# Antibody Fv design against the phage polarity suppression protein

The target is the phage polarity suppression protein from Enterobacteriaceae, possibly a single domain of it. The site is a helical surface with a tryptophan set among polar and charged side chains.

Target sequence: QQAFDTCQNNKAAWLQRKNELAAAEQEYLRLQSGEGRNVSRLDELRNIIEVRKWQVNQAAGRYIRSHEAVQHISIRDRLNDFMQQHDTALAAALAPEL

Starting Fv sequence: VH: QVQLQESGPGLVKPSETLSLTCTVSGGSVSSSDYFWGWIRQPPGKGLEWIGSIYSGKALMYNPSLKSRVTISVDTSKNQFSLKMNSMTAADTAVYYCARDIDRRDLPPGETIPDAFAYWGQGTLVTVSS VL: QSALTQPPSVSGAPGQRVAISCTGSSAYIGEGGYVHWYQQLPRTAPKLLIYGNSKRPSGVPDRFSGSQSGTSASLVITGLQPEDEADYFCQSFDDDTVDGVFGTGTKVTVL

The predicted pose of the binder on its target:
Amino acid sequence: QQAFDTCQNNKAAWLQRKNELAAAEQEYLRLQSGEGRNVSRLDELRNIIEVRKWQVNQAAGRYIRSHEAVQHISIRDRLNDFMQQHDTALAAALAPEL
Amino acid sequence: QVQLQESGPGLVKPSETLSLTCTVSGGSVSSSDYFWGWIRQPPGKGLEWIGSIYSGKALMYNPSLKSRVTISVDTSKNQFSLKMNSMTAADTAVYYCARDIDRRDLPPGETIPDAFAYWGQGTLVTVSS
Amino acid sequence: QSALTQPPSVSGAPGQRVAISCTGSSAYIGEGGYVHWYQQLPRTAPKLLIYGNSKRPSGVPDRFSGSQSGTSASLVITGLQPEDEADYFCQSFDDDTVDGVFGTGTKVTVL
């Protein structure tokens, strides 16, 4: 019961991190195409995007580990579920580490 | 085996900028998925994380120090550096550079960045008039 | 720093068991993150002792163990030896605020 609640919370946190990453990427594109490019702000947003990517990876890891605890799901099933919920490049990069 | 060594001045005047460099050997500062950090310790006191660079790309700073800290990487010299503006007596400390745990010590699929397994010997920086 | 609190000191005789607590908010312990532990001998750099709440790096004796429950983590030293006299720090990272925090530190004295 505790493990199920933890898994659901971790899934929600992972999805929120993906939304935050997308928001930062949208802001980058808006400033890149907007009036008067600001190189300093674009470089700052580049770093924010990289930090958001790191945050998504951390949340994904927590979700995967707590998902295994809930249902005794095999590593193969966990990896397959993860790949369906992440872009192909990220999932491929994580698979050798799992 | 990766080794880290801090270098820089041992004495800094108040209001001036501290500049420290960490030279890495036995590994590459640009290796992906490694967390490279700066940590300090005032004499007789505890440890304080200053900031890190992850995968040579993501700069992360202690929120209380962020306004005056810059971390940078020089891949051609295999170094990463710390600049800290507006030094005061409260900034007197031993400064360490460090890298996270060796991937050979991690279970497959485990990502635990910021567990600093490799440390330099530390360099004392004194801020004095 | 006040986010991760440790007792200032603990002591034990050789061969005994000592435990060091690390308490904080859920952002740092439990769902919020992993707790790492460091040993610092006098005038030396910290040495990673435990990572990810309970894992030991190669070369760390199995008499050192870590655990986590609720918003508390614990480092246990069994079979206490004179060379274990050192400062011990817990550490965690809040990946929401991107804030790494070391605990207040515990001095272990071997009687």

Binder residues carry H: (heavy chain) or L: (light chain), and target residues have no prefix. Numbering is sequential along each chain and follows no antibody scheme. All structures and binding outcomes here are computed predictions, not measurements.

In the starting design, H:Tyr54, H:Met60, H:Pro113 and L:Phe93 gather around target Trp54. CDR-H2 also meets Asn47, Glu50 and Val51, while light-chain contacts include Arg17, Arg62 and Arg65. Each step mutates the current lead, meaning the best design so far.

## Step 1

H:Tyr54Gly/H:Leu59Asn/H:Met60Gln/L:Phe93Leu is predicted to weaken binding greatly, and is discarded. The variant cannot be placed reliably, so its contacts are unknown. H:Tyr54, H:Met60 and L:Phe93 all lie against Trp54 in the current lead. Removing two rings and making the methionine polar plausibly strips the tryptophan of its cover, though no mutation is tested alone.

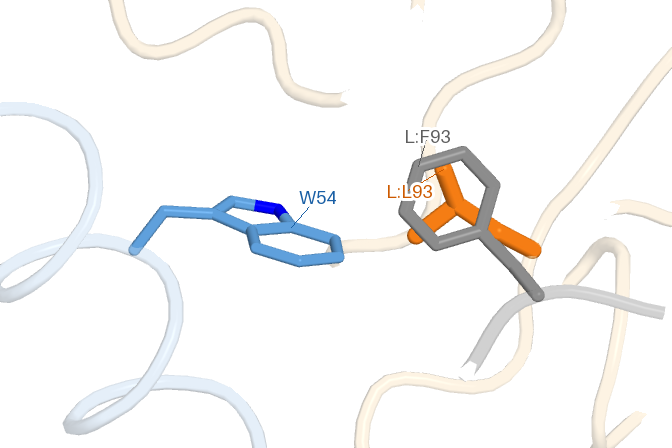
L:Phe93Leu beside Trp54, with the old side chain gray, the new one orange and the target blue. These views use one predicted model apiece and draw its polar contacts as dashes; only those that persist from model to model count as bonds in the text.

## Step 2

Given H:Gly109Asn, predicted binding stays about level, and the current lead is kept. This CDR-H3 glycine has no lasting target contact and asparagine only grazes Ile64, so the added amide appears to find no useful partner.

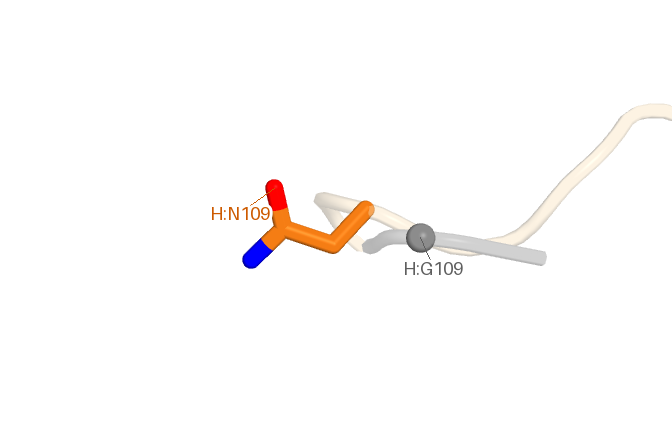
H:Gly109Asn, with the old binder overlaid on the new pose and no target residue near enough to draw.

## Step 3

Set against the current lead, H:Pro113Leu is nearly indistinguishable in modelled binding and is not adopted. Leucine keeps proline's contact with Trp54 and adds packing and a backbone hydrogen bond to Gln58, while H:Thr111 bonds to the Asn57 backbone. These gains may be offset, because L:Asp95 leaves Trp54 and L:Lys55 comes near the similarly positive Arg65.

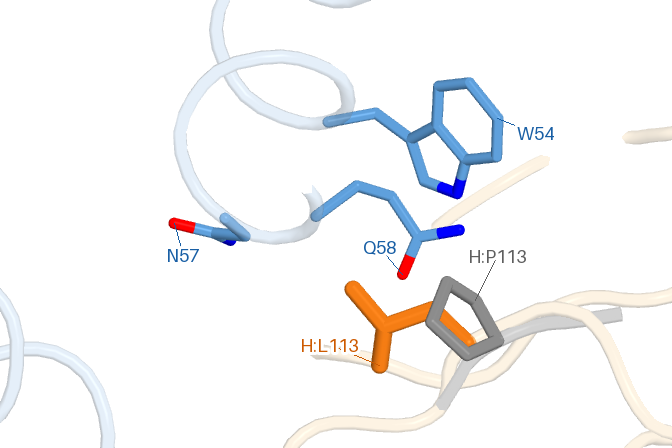
H:Pro113Leu with Trp54, Asn57 and Gln58, the old binder overlaid on the new pose.

## Step 4

With H:Ala58Arg/L:Tyr34Asp in place, the binder is predicted to underperform the current lead, which stands. Arginine keeps alanine's contacts with Glu50 and Val51 and also reaches Trp54. In CDR-L1, aspartate forms a salt bridge to Arg65 in place of tyrosine's hydrogen bond and packing. The pose shifts and H:Tyr54 comes off Trp54, which may cost more than the charge pair returns.

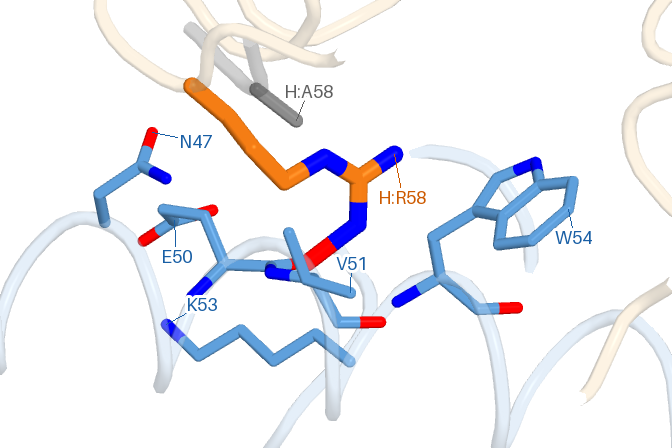
H:Ala58Arg among Asn47, Glu50, Val51, Lys53 and Trp54.

## Step 5

H:Lys57Asp/H:Leu59Gln/H:Met60Gln/L:Gly32Glu sharply weakens computed binding and is set aside. No dependable pose emerges. Judging from the old contacts, aspartate could repel Glu50, where H:Lys57 rests, and glutamine offers Trp54 a more polar neighbour than methionine. The individual effects cannot be separated.

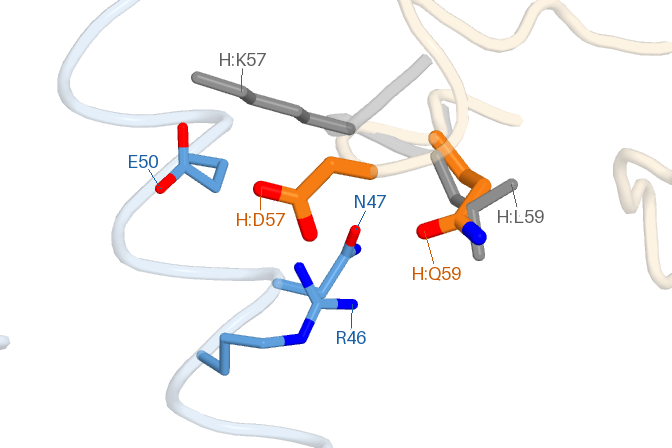
H:Lys57Asp/H:Leu59Gln overlaid on the earlier pose, near Arg46, Asn47 and Glu50.

## Step 6

Predicted binding drops steeply given H:Lys57Phe/H:Arg103Ser, and neither mutation is kept. The new geometry is uncertain, but phenylalanine removes a positive charge beside Glu50. H:Arg103 has no stable target contact in the current lead, so any effect there is probably indirect, perhaps through the shape of CDR-H3.

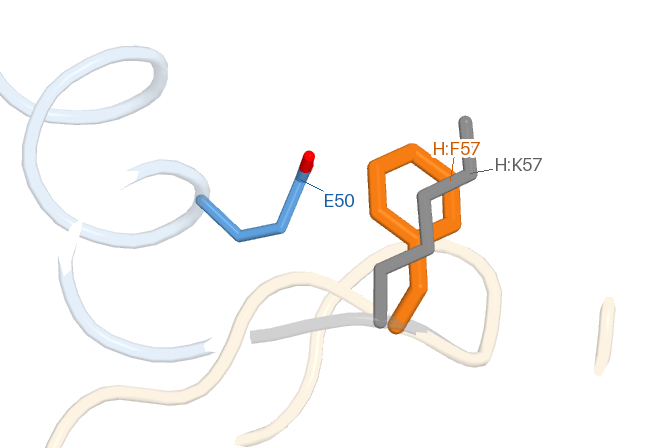
H:Lys57Phe beside Glu50.

## Step 7

The H:Leu59Pro/L:Glu31Ala/L:Tyr34Arg/L:Phe93Leu variant is far inferior to the current lead in modelled binding and is dropped. Without a trustworthy pose, only the old contacts suggest why. Proline may disturb the backbone that bonds to Asn47, and alanine cannot reproduce glutamate's hydrogen bond to Thr6. Arginine would face Arg65 with a like charge, and leucine takes a ring away from Trp54.

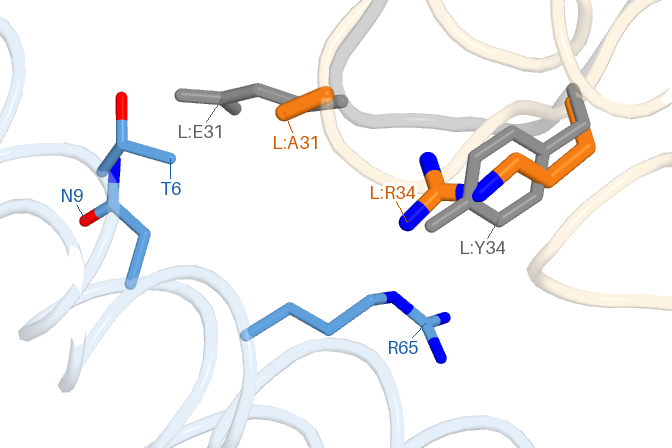
L:Glu31Ala/L:Tyr34Arg overlaid on the earlier pose, near Thr6, Asn9 and Arg65.

## Step 8

Carrying H:Leu59Pro/H:Gly109Arg/L:Phe93Tyr/L:Asp96Gly, the binder is expected to underperform, so the starting design remains the current lead. Its placement is again unresolved. Glycine removes the carboxylate that pairs with Arg17, and proline may strain the backbone at Asn47. What the new arginine does, or the extra hydroxyl near Trp54, is unknown.

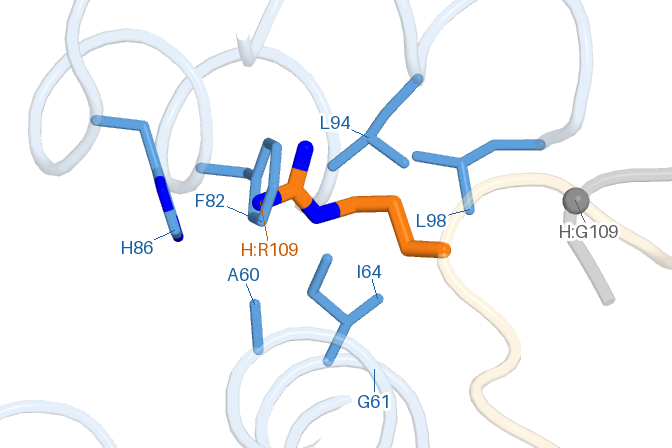
H:Gly109Arg overlaid on the earlier pose, with target residues including Ala60, Gly61, Ile64 and Phe82.

## Step 9

H:Pro113Thr strengthens predicted binding, and the variant becomes the current lead. Proline sits against Trp54, whereas threonine only brushes Trp54 and Gln58. The gains appear elsewhere: H:Thr111 now packs against Gln58 and hydrogen bonds to Arg65, and H:Leu59 settles against Asn47. Threonine may let CDR-H3 seat differently. Losing proline is not enough by itself, since leucine brings no net gain here.

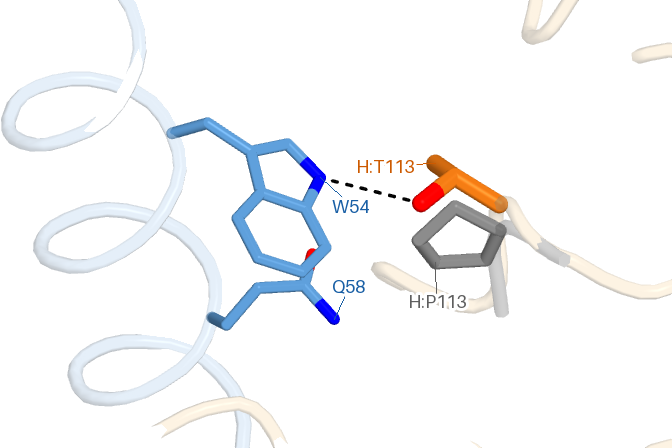
H:Pro113Thr with Trp54 and Gln58.

## Step 10

Given H:Ala58Arg/H:Thr111Gln/L:Asp96Leu/L:Val98Leu, computed binding falls a long way, and the current lead stands. Several contacts look attractive: arginine forms a salt bridge with Glu50, glutamine keeps the bonds to Gln58 and Arg65, and L:Leu98 fits more closely against Val51 and Gln55. However, L:Leu96 reduces the Arg17 salt bridge to packing, H:Gln111 lacks threonine's contact with Gly61, and L:Tyr34 stops packing against Arg65. These losses may contribute, but they do not clearly explain so large a fall.

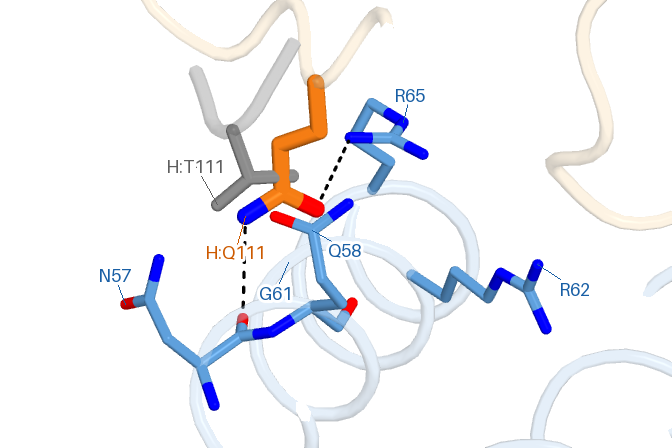
H:Thr111Gln with Asn57, Gln58, Gly61, Arg62 and Arg65.

## Step 11

Compared with the current lead, H:Phe35Trp/H:Lys57Glu/H:Thr111Ser/L:Asp96Leu has inferior predicted binding and is not retained. Tryptophan preserves the CDR-H1 contact with Trp54, but glutamate puts a negative charge next to Glu50. Serine merely skims Asn57 and Gln58, giving up threonine's hydrogen bonds, and leucine again forfeits the Arg17 salt bridge. New CDR-L1 contacts with Asn10, Arg65 and Ser66 apparently do not compensate.

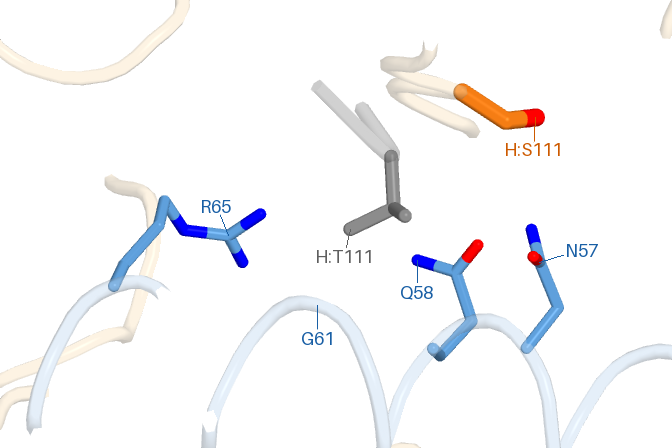
H:Thr111Ser with Asn57, Gln58, Gly61 and Arg65.

## Step 12

With H:Asp114Met/L:Gly32Asn in place, the binder is predicted to outperform the current lead, and both mutations carry forward. Glycine only just reaches Arg62. Asparagine lies against it, bonds to it through the backbone and adds a hydrogen bond to Asn10. Neither H:Asp114 nor H:Met114 holds a target contact, so the visible gain is in CDR-L1, although methionine could help indirectly.

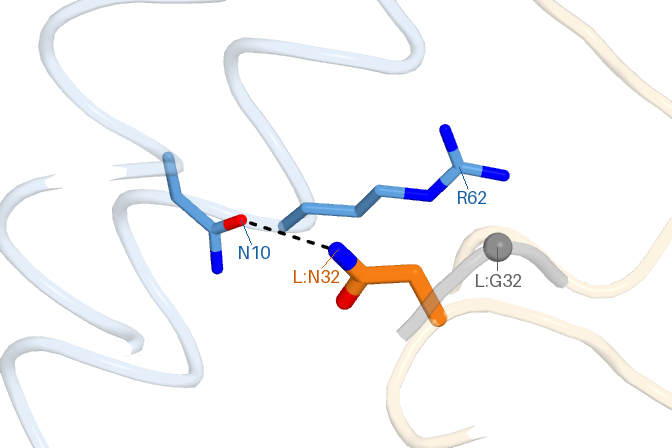
L:Gly32Asn with Asn10 and Arg62.

## Step 13

L:Asp95Glu leaves modelled binding about as it is, and the current lead is unchanged. The longer acid retains the Arg62 salt bridge, the bonds to Gln55 and Gln58, and packing against Trp54 and Gln58. Its packing against Arg62 lapses, as do the bonds from L:Asn32 to Asn10 and from the L:Asp96 backbone to Gln55, at little apparent cost.

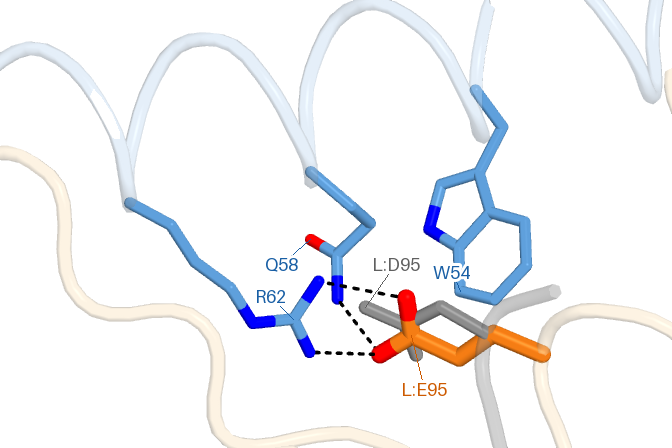
L:Asp95Glu with Trp54, Gln58 and Arg62.

## Step 14

Predicted binding rises given H:Met60Phe/H:Ala115Pro/L:Asp95Glu/L:Val98Leu, and all four enter the current lead. Phenylalanine extends methionine's Trp54 contact to Val51, and leucine rests on Val51 where valine hardly reaches. H:Thr113 gains a hydrogen bond to Gln58 and L:Asn32 gains one to Arg62, while H:Ala58 leaves Val51 and L:Glu31 leaves Thr6.

Fuller hydrophobic cover of Val51 is a reasonable explanation, especially as L:Asp95Glu is neutral alone. Still, no single mutation can take the credit, and H:Pro115, which like alanine stays off the target, might shape CDR-H3.

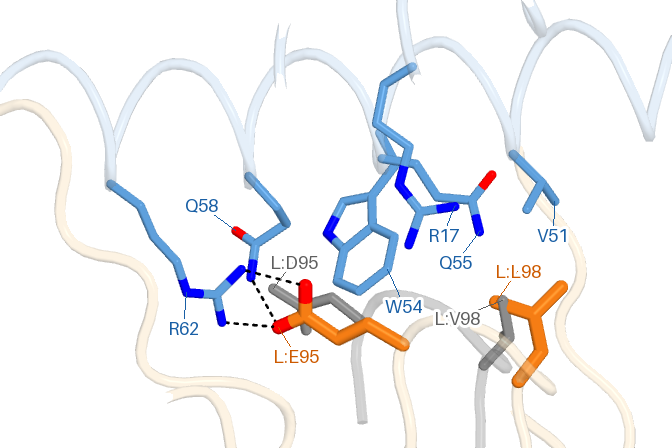
L:Asp95Glu/L:Val98Leu with Arg17, Val51, Trp54, Gln55, Gln58 and Arg62.

## Step 15

The H:Leu59Phe variant is about equal to the current lead in computed binding and is not taken up. Both residues lie against Asn47 and bond to it through the backbone, so the ring seems to add nothing.

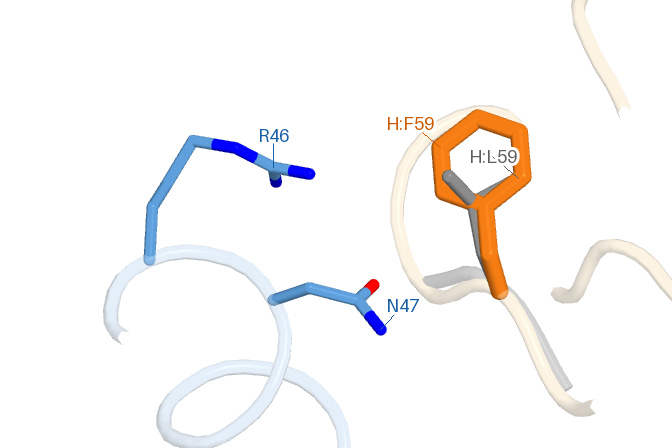
H:Leu59Phe beside Arg46 and Asn47.

## Step 16

With H:Thr111Asp, the binder is predicted to fall short of the current lead, so threonine stays. Only the backbone bond to Gln58 survives. Packing against Gln58, Gly61 and Arg62 disappears along with the Arg65 hydrogen bond, and no salt bridge forms despite the nearby arginines. Threonine's combination of methyl and hydroxyl probably suits this spot better than a charge.

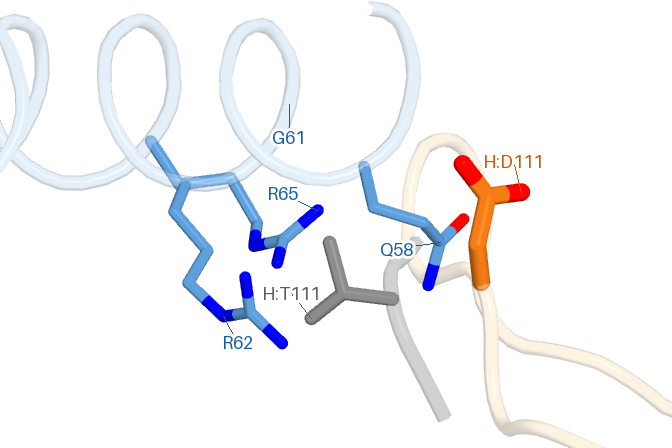
H:Thr111Asp with Gln58, Gly61, Arg62 and Arg65.

## Final design

The best design comes from step 14 and is predicted to bind far better than the start, with a confidently modelled interface. It carries H:Met60Phe/H:Pro113Thr/H:Asp114Met/H:Ala115Pro/L:Gly32Asn/L:Asp95Glu/L:Val98Leu.

Final Fv sequence: VH: QVQLQESGPGLVKPSETLSLTCTVSGGSVSSSDYFWGWIRQPPGKGLEWIGSIYSGKALFYNPSLKSRVTISVDTSKNQFSLKMNSMTAADTAVYYCARDIDRRDLPPGETITMPFAYWGQGTLVTVSS VL: QSALTQPPSVSGAPGQRVAISCTGSSAYIGENGYVHWYQQLPRTAPKLLIYGNSKRPSGVPDRFSGSQSGTSASLVITGLQPEDEADYFCQSFDEDTLDGVFGTGTKVTVL

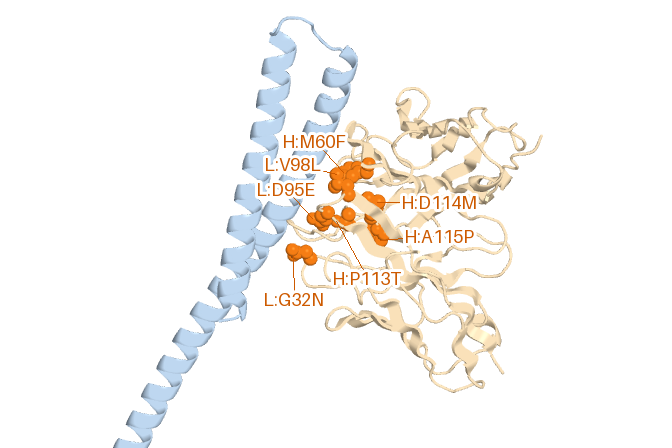
The final complex, with the target pale blue, the binder pale orange and side chains that differ from the start as orange spheres.

## What this target wants

The predictions favor aromatic and hydrophobic cover over Trp54 and Val51, supplied by H:Phe35, H:Tyr54, H:Phe60, L:Phe93 and L:Leu98. Along Gln58 to Arg65 they favor compact, neutral hydrogen bonders: H:Thr111 and H:Thr113, both supported by single mutations, and L:Asn32. Acids in CDR-L3 meet the arginines, with L:Asp96 at Arg17 and either L:Asp95 or L:Glu95 at Arg62. In CDR-H2, H:Lys57 complements Glu50, and either H:Leu59 or H:Phe59 holds Asn47.

The clearest thing to avoid is trading H:Thr111 for aspartate. On the weaker evidence of combined mutations, the predictions also disfavor thinning the cover on Trp54, replacing H:Lys57 or L:Asp96, and introducing H:Arg58 or H:Pro59. They favor preserving close packing over adding a charge simply because an opposite one lies nearby.